# A nanobody interface with a CARD domain-containing protein

The target, from a CARD domain-containing protein of Percomorphaceae, has the sequence: ESLLSSVRTQFVKDVSEPVLNQLLDKILQQVVINQEEMVSARGKTRADRARVVIDMVRRKGTEASSVLIDGLCQLDPHLSRTLNLMCSRDVAQ

The starting nanobody is: QLQLVESGGGLVQAGGSMRLSCAASRNIRDDLMGWHRQAPGKQRELVAKILGSYTNYADSVKGRFTISRDNTKNTVYLQMNSLKVEDTAVYYCAAQSSSDGQEYWGQGTQVTVSS

The two are predicted to dock like this:
């Protein structure tokens, strides 16, 4: 149904803890989530945190999803390519 | 399954404008749509993408190109203004399907910008 739903399983499996924590910081900074949501997510193990993050962002709509997608493109270009996310490759070149 | 067909490419003088169209075989409202280009001897690069109302552009085209879509026609557009010789490339429409997560590509359309 949504783009993030289609990549959920692979995202949860492959996202690293450092990348996930940086994604949380980014989506908090961009006001996609609030402080309570941030604290709740950080209290979980890596896999559960990834599930909470992707599901929470997905439910907030396409603009929120785009913030997560662009953040992942910046922080983990390899995973982003595996998930078929359209990342600007000129950031690294 | 999603089929994408580009149209609108051709020869244009530097400083000119051109609009590319990408017709999709089904509704693309929830899909991540994008335009990529590949110049001879170079890697394919993202030009613009659109998801919902969110758009994003490569720095090299920002301010000159505009991606848009018409969901009633299942079509994505790339309006290219102030064209430069370095914009010469094969332009591809691409989609990541929200239903299956798979990447779909059109056949490409040649854009040639002459000085």
């Amino acid at each position: 149904e949504s783009l993030l739903s289609s990549v959920r399983t692979q995202f949860v499996k492959d996202v690293s803890e450092p990348v996930l924590n940086q994604l949380l910081d980014k989506i908090l900074q961009q006001v996609v989530i609030n402080q309570e949501e941030m604290v709740s997510a950080r209290g979980k193990t890596r896999a559960d945190r990834a599930r909470v993050v992707i599901d929470m962002v997905r439910r907030k709509g396409t603009e929120a999803s785009s913030v997560l997608i662009d953040g992942l493109c910046q922080l983990d270009p390899h995973l982003s390519r595996t998930l078929n996310l359209m990342c600007s490759r000129d950031v690294a070149q | 399954q999603l089929q994408l067909v580009e149209s609108g490419g051709g020869l244009v003088q530097a400083g000119g404008s051109m609009r590319l169209s990408c017709a999709a075989s089904r509704n693309i409202r929830d899909d991540l749509m994008g335009w990529h280009r590949q110049a001879p001897g170079k890697q394919r690069e993202l030009v613009a993408k659109i998801l919902g109302s969110y758009t994003n552009y490569a720095d090299s085209v920002k301010g000159r190109f505009t991606i848009s879509r018409d969901n009633t026609k299942n079509t994505v557009y790339l309006q290219m203004n102030s064209l430069k010789v370095e914009d010469t490339a094969v332009y591809y429409c691409a989609a990541q399907s929200s239903s299956d997560g798979q990447e779909y590509w059109g056949q490409g359309t040649q854009v040639t910008v002459s000085s």

The site combines the target's N-terminus (E1 to S6), a helical face around S66 and D70, and a loop from N84 to S88. The nanobody's CDR2 faces the helix, CDR1 and CDR3 reach both the N-terminus and the loop, and framework residues lie against target M86. Numbering is sequential along each chain and follows no antibody scheme.

All structures and effects on binding come from computation, not experiment. Each step is made on, and compared with, the current lead, the best design so far.

## CDR3 at the target loop, with CDR1 and CDR2 alongside

The first step, E103M, replaces a CDR3 glutamate that rests against target N84. Predicted binding is stronger, and the variant becomes the current lead. Methionine keeps that contact and also reaches target M86, whose nonpolar side chain probably suits it better than a carboxylate.

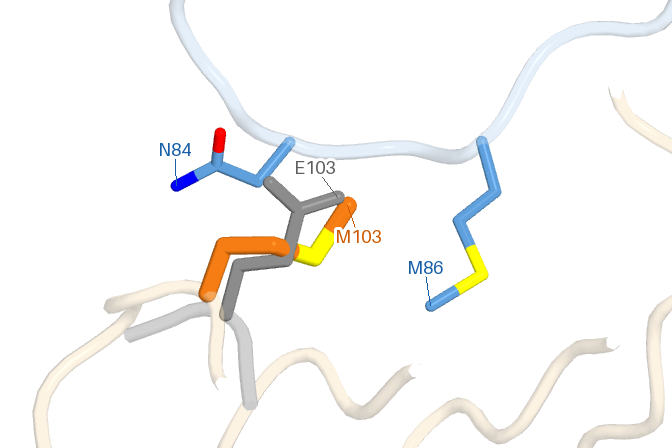
E103M beside target N84 and M86, with the old side chain gray, the new one orange and target residues blue. In every panel, a dashed line is a polar contact in that particular model; only those that persist from model to model count as bonds in the text.

M103T exchanges the methionine spanning target N84 and M86 for threonine. The design ranks lower, so methionine stays. Threonine hydrogen-bonds to the N84 backbone but gives up M86, while target L85 loses binder L32 and K49 and gains Q96. The new bond apparently cannot replace the nonpolar contact.

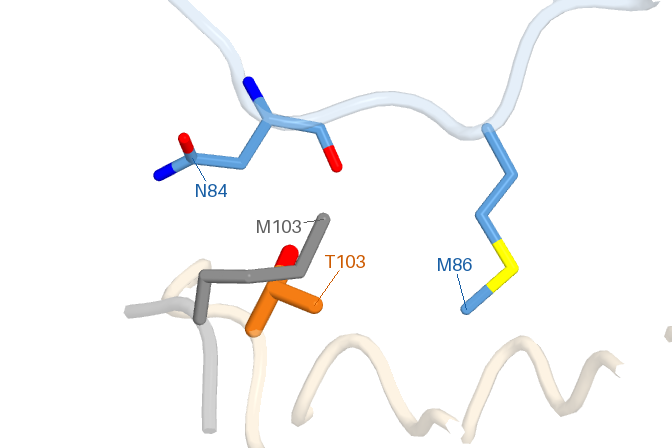
M103T with target N84 and M86.

G101R puts arginine in place of a glycine whose backbone hydrogen-bonds to target N84. The predicted loss is large, and the substitution is dropped. The complex cannot be modelled reliably, so a lack of room for the long, charged side chain is only a conjecture.

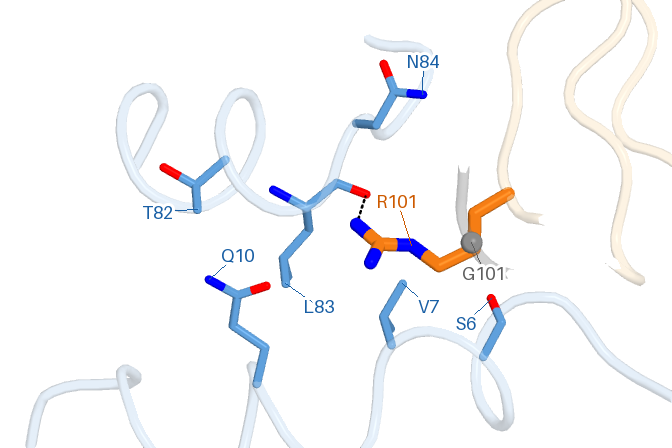
G101R amid target S6, V7, Q10, T82, L83 and N84.

The next step pairs G101S, at the same glycine, with G52A, at a CDR2 glycine that grazes target T62. The pair ranks lower and is discarded. Serine keeps the backbone bond and alanine settles against T62. Binder Q96 gains contacts with target N84 and L85, while binder L32 and K49 lose L85. Either added side chain could be responsible.

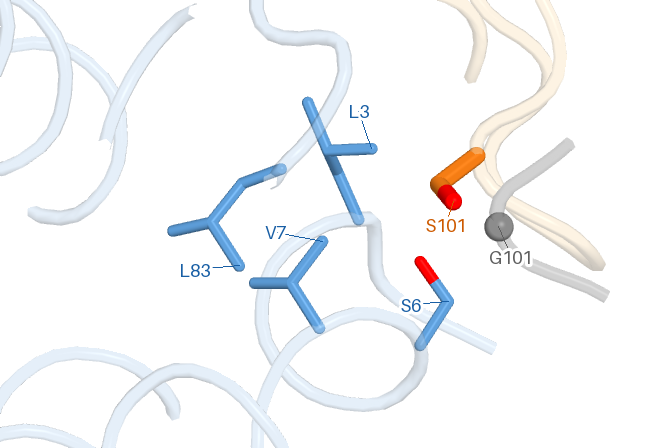
G101S near target L3, S6, V7 and L83.

Q96S and G101T follow together. Binder Q96 touches target L3 and N84 and hydrogen-bonds to the L83 backbone, while the glycine bonds to N84. The result is a predicted gain, and both enter the current lead. Serine lies against N84 and bonds to its backbone, and threonine preserves the glycine's bond. A shorter residue at 96 may fit the loop better, but this step alone cannot assign credit.

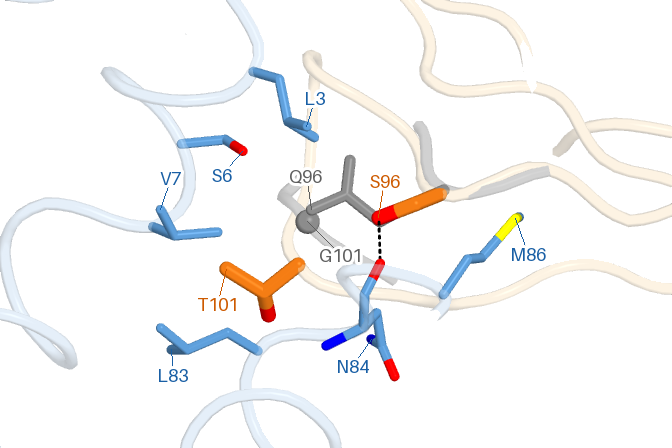
Q96S and G101T with target L3, S6, V7, L83, N84 and M86.

In CDR1, L32I alters a leucine nestled against target L3, L85 and M86. Predicted binding is weaker, and leucine is retained. Isoleucine has the same partners. Elsewhere, binder L46 loses target C87, while binder Y54 and S98 gain packing with target D70 and L3, respectively. Branching nearer the backbone may shift the fit, though the contacts give no clear explanation.

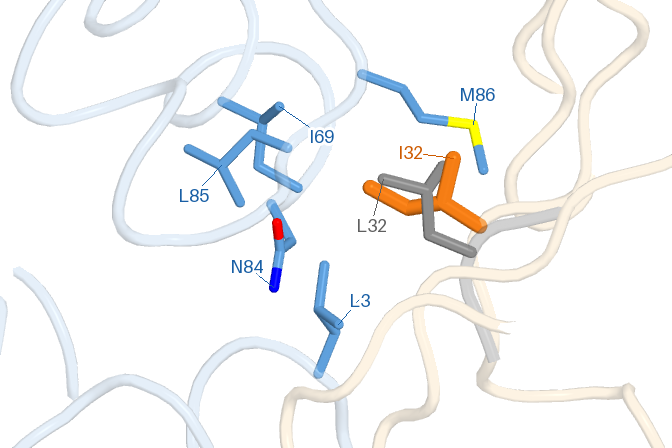
L32I among target L3, I69, N84, L85 and M86.

M103T is now tried alongside S96 and T101, with the methionine still touching target N84 and M86. It brings a predicted loss and is not kept. Threonine hydrogen-bonds to N84 but misses M86, again suggesting that nonpolar reach matters. Binder L46 also loses target C87, while binder Y54 gains packing against target D70.

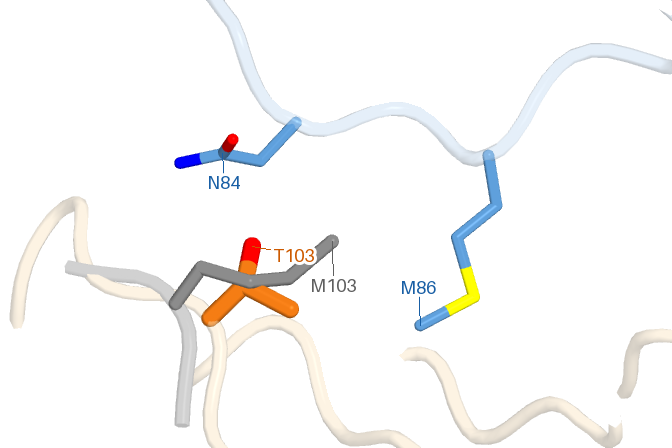
M103T beside target N84 and M86.

## CDR2 and the helical face

G52Y and Y54K change the glycine near target T62 and a tyrosine that lies on target S66 and hydrogen-bonds to D70. The ranking is about the same, so the current lead stands. The new tyrosine contacts T62, and lysine keeps S66 while forming a salt bridge with D70. Binder K49 loses its own bridge to that aspartate, so one charge pair may simply replace another.

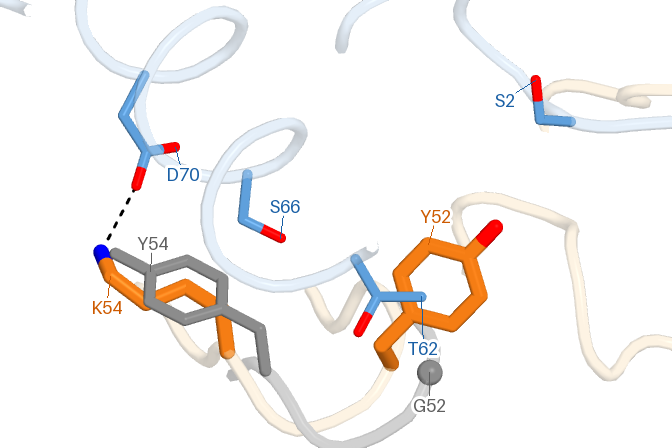
G52Y and Y54K with target S2, T62, S66 and D70.

## CDR3 around target N84

M103F offers an aromatic ring where methionine meets target N84 and M86. Predicted binding is essentially unchanged, and methionine remains. Phenylalanine covers the same residues, suggesting that size and nonpolar character matter more here than exact shape.

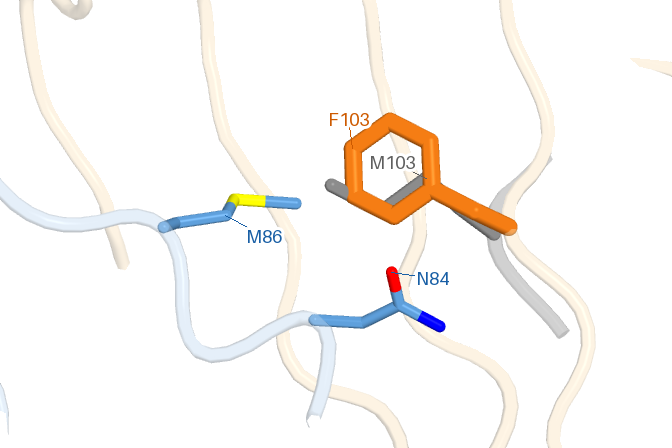
M103F with target N84 and M86.

Q102S shortens a glutamine that only brushes target N84. The variant ranks level with the current lead and is not adopted. Serine is equally peripheral, so neither side chain seems to contribute much.

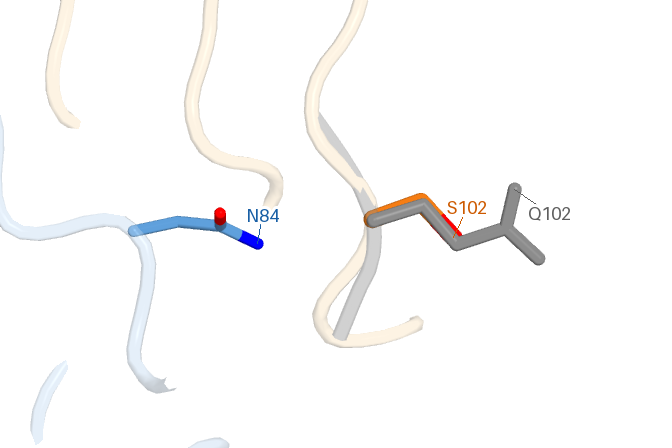
Q102S beside target N84.

T101G restores glycine where threonine bonds through its backbone to target N84. This design ranks higher and becomes the current lead. The bond persists, so contacts do not explain the gain; glycine may allow a less strained loop conformation. The design now differs from the E103M lead only by Q96S, indicating that serine drove the earlier paired gain despite the threonine.

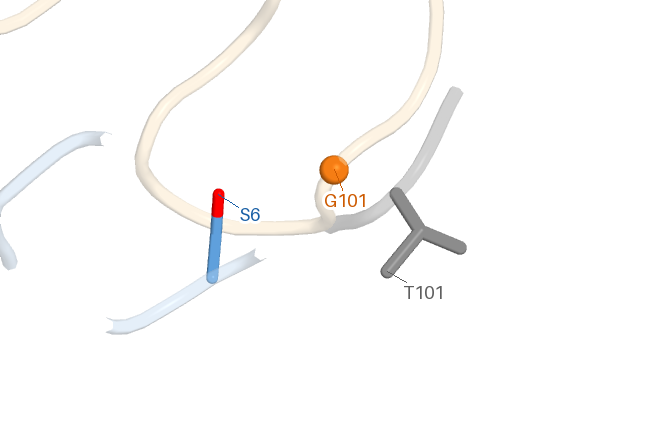
T101G near target S6.

## CDR1 and CDR3 between target L3 and M86

L32T places threonine at the leucine that contacts target L3, L85 and M86. Predicted binding is far weaker, and leucine stays. Threonine only skims L3 and M86, and binder S98 loses its bond to target E1. A small, polar residue probably leaves this hydrophobic cluster poorly filled.

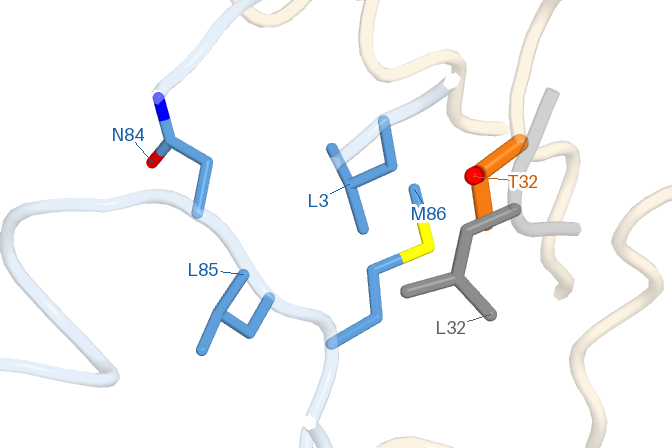
L32T among target L3, N84, L85 and M86.

G34I and Q102V alter residues in marginal contact with target M86 and N84, respectively. The variant ranks far lower and is set aside. No dependable model of the complex emerges. Isoleucine may crowd M86, a plausible cause given that position 102 tolerates serine, but the substitutions are not tested separately.

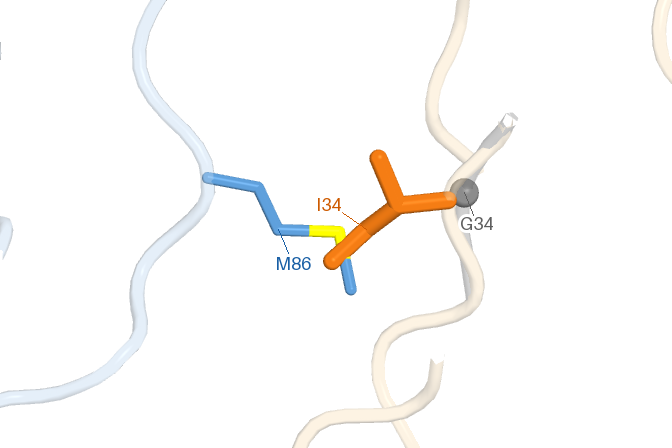
G34I beside target M86, with the variant laid onto the earlier design's pose.

S98A removes the hydroxyl from a serine that touches target S2 and hydrogen-bonds to the E1 backbone. There is no appreciable predicted change, and serine is kept. Alanine holds the S2 contact without the bond, which is perhaps worth little at a chain end where water competes.

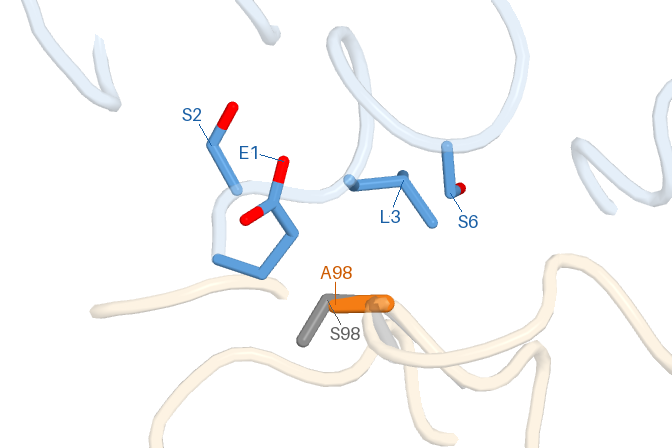
S98A with target E1, S2, L3 and S6.

L32I and M103S together change the leucine against target L3, L85 and M86 and the methionine against N84 and M86. A large predicted loss follows, and neither is carried forward. Isoleucine keeps the leucine's partners, serine hydrogen-bonds to N84 without reaching M86, and binder S98 loses target S2. Since L32I alone is less costly in an earlier lead, both substitutions probably contribute.

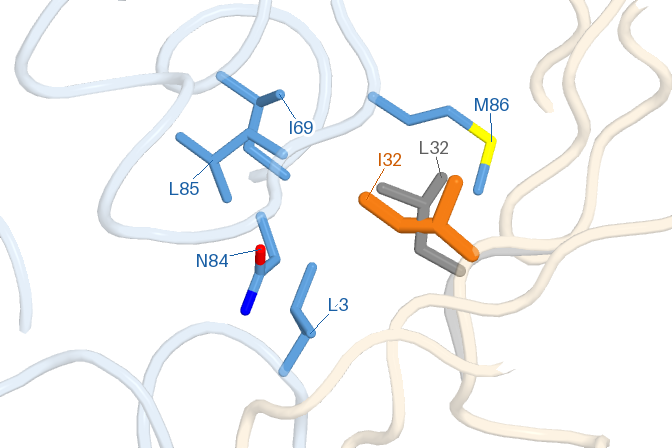
L32I with target L3, I69, N84, L85 and M86.

## The CDR2 and CDR3 edges

Q102T revisits the glutamine at the fringe of target N84. Predicted binding holds steady, leaving the current lead in place. Threonine also makes only glancing contact, consistent with a minor role for this side chain.

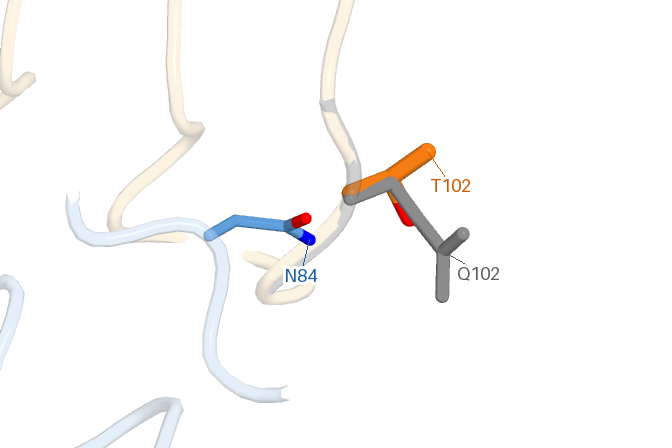
Q102T beside target N84.

G52A and Y54L replace the glycine near target T62 and the tyrosine that engages target S66 and D70. The design ranks lower and is dropped. Alanine scarcely reaches T62, although binder L51 now contacts it, and the new leucine lies against target E63 instead of S66 and D70. Losing a polar partner for D70 is a plausible cause, but G52A also appears in another lower-ranked pair.

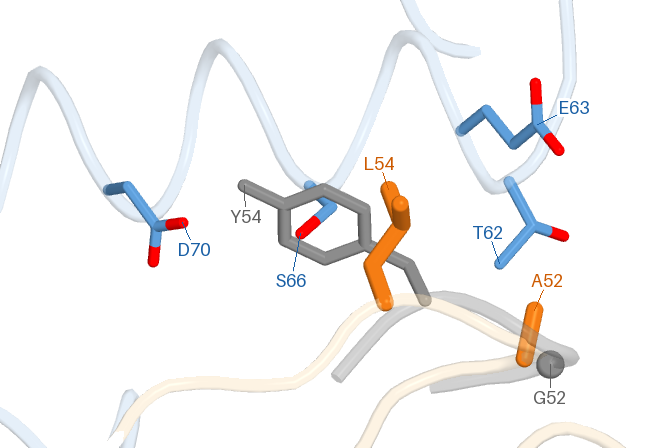
G52A and Y54L with target T62, E63, S66 and D70.

S98N enlarges the serine that contacts target E1 and S2. Predicted binding weakens, so serine remains. Asparagine hydrogen-bonds to the backbone of target S2, L4, S5 and S6 and to the S5 side chain, but binder L32 loses target L3. The polar network may draw the N-terminus away from a more valuable hydrophobic contact.

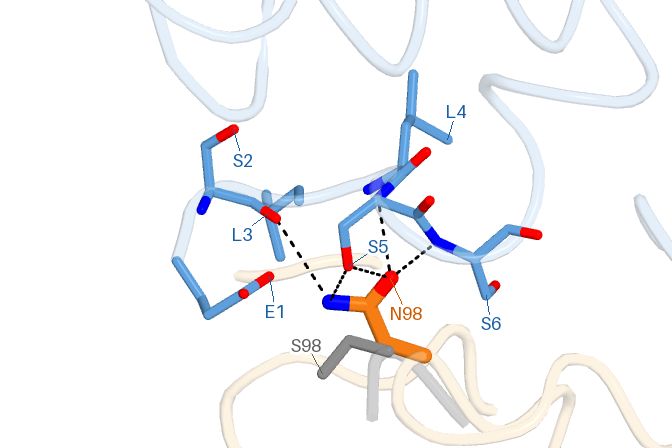
S98N with target E1, S2, L3, L4, S5 and S6.

## What the target asks of a binder

The best design carries Q96S and E103M, ranks far higher than the start and has a confidently modelled interface. Its sequence is: QLQLVESGGGLVQAGGSMRLSCAASRNIRDDLMGWHRQAPGKQRELVAKILGSYTNYADSVKGRFTISRDNTKNTVYLQMNSLKVEDTAVYYCAASSSSDGQMYWGQGTQVTVSS

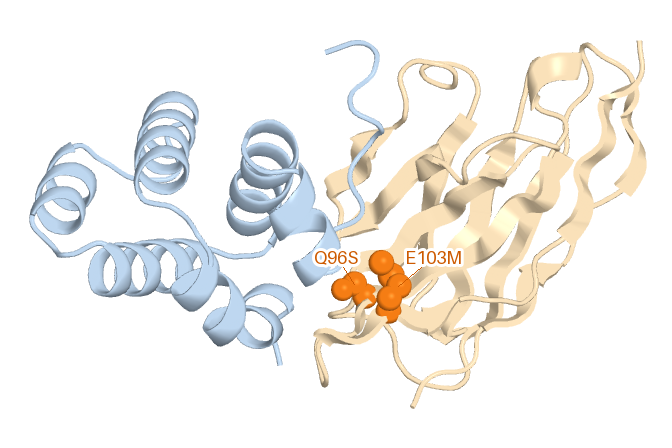
The final complex, with the target pale blue, the binder pale orange and side chains that differ from the start as orange spheres.

The predictions favor nonpolar cover for target L3, L85 and M86, supplied by leucine at binder position 32 and methionine or phenylalanine at 103. Binder H36 and L46 also contact M86, though neither is varied. Beside target N84, the preference is for serine at 96 and glycine at 101. Target D70 is met by binder K49, Y54 and N56, and keeping charged or hydrogen-bonding partners there appears prudent. Binder position 102 tolerates serine or threonine, and 98 tolerates alanine.

The predictions disfavor isoleucine or threonine at binder position 32, short polar residues at 103, added bulk at 101, asparagine at 98 and, less certainly, bulk at 34. On this surface, extra hydrogen bonds are not expected to repay the loss of hydrophobic contact with target L3 or M86.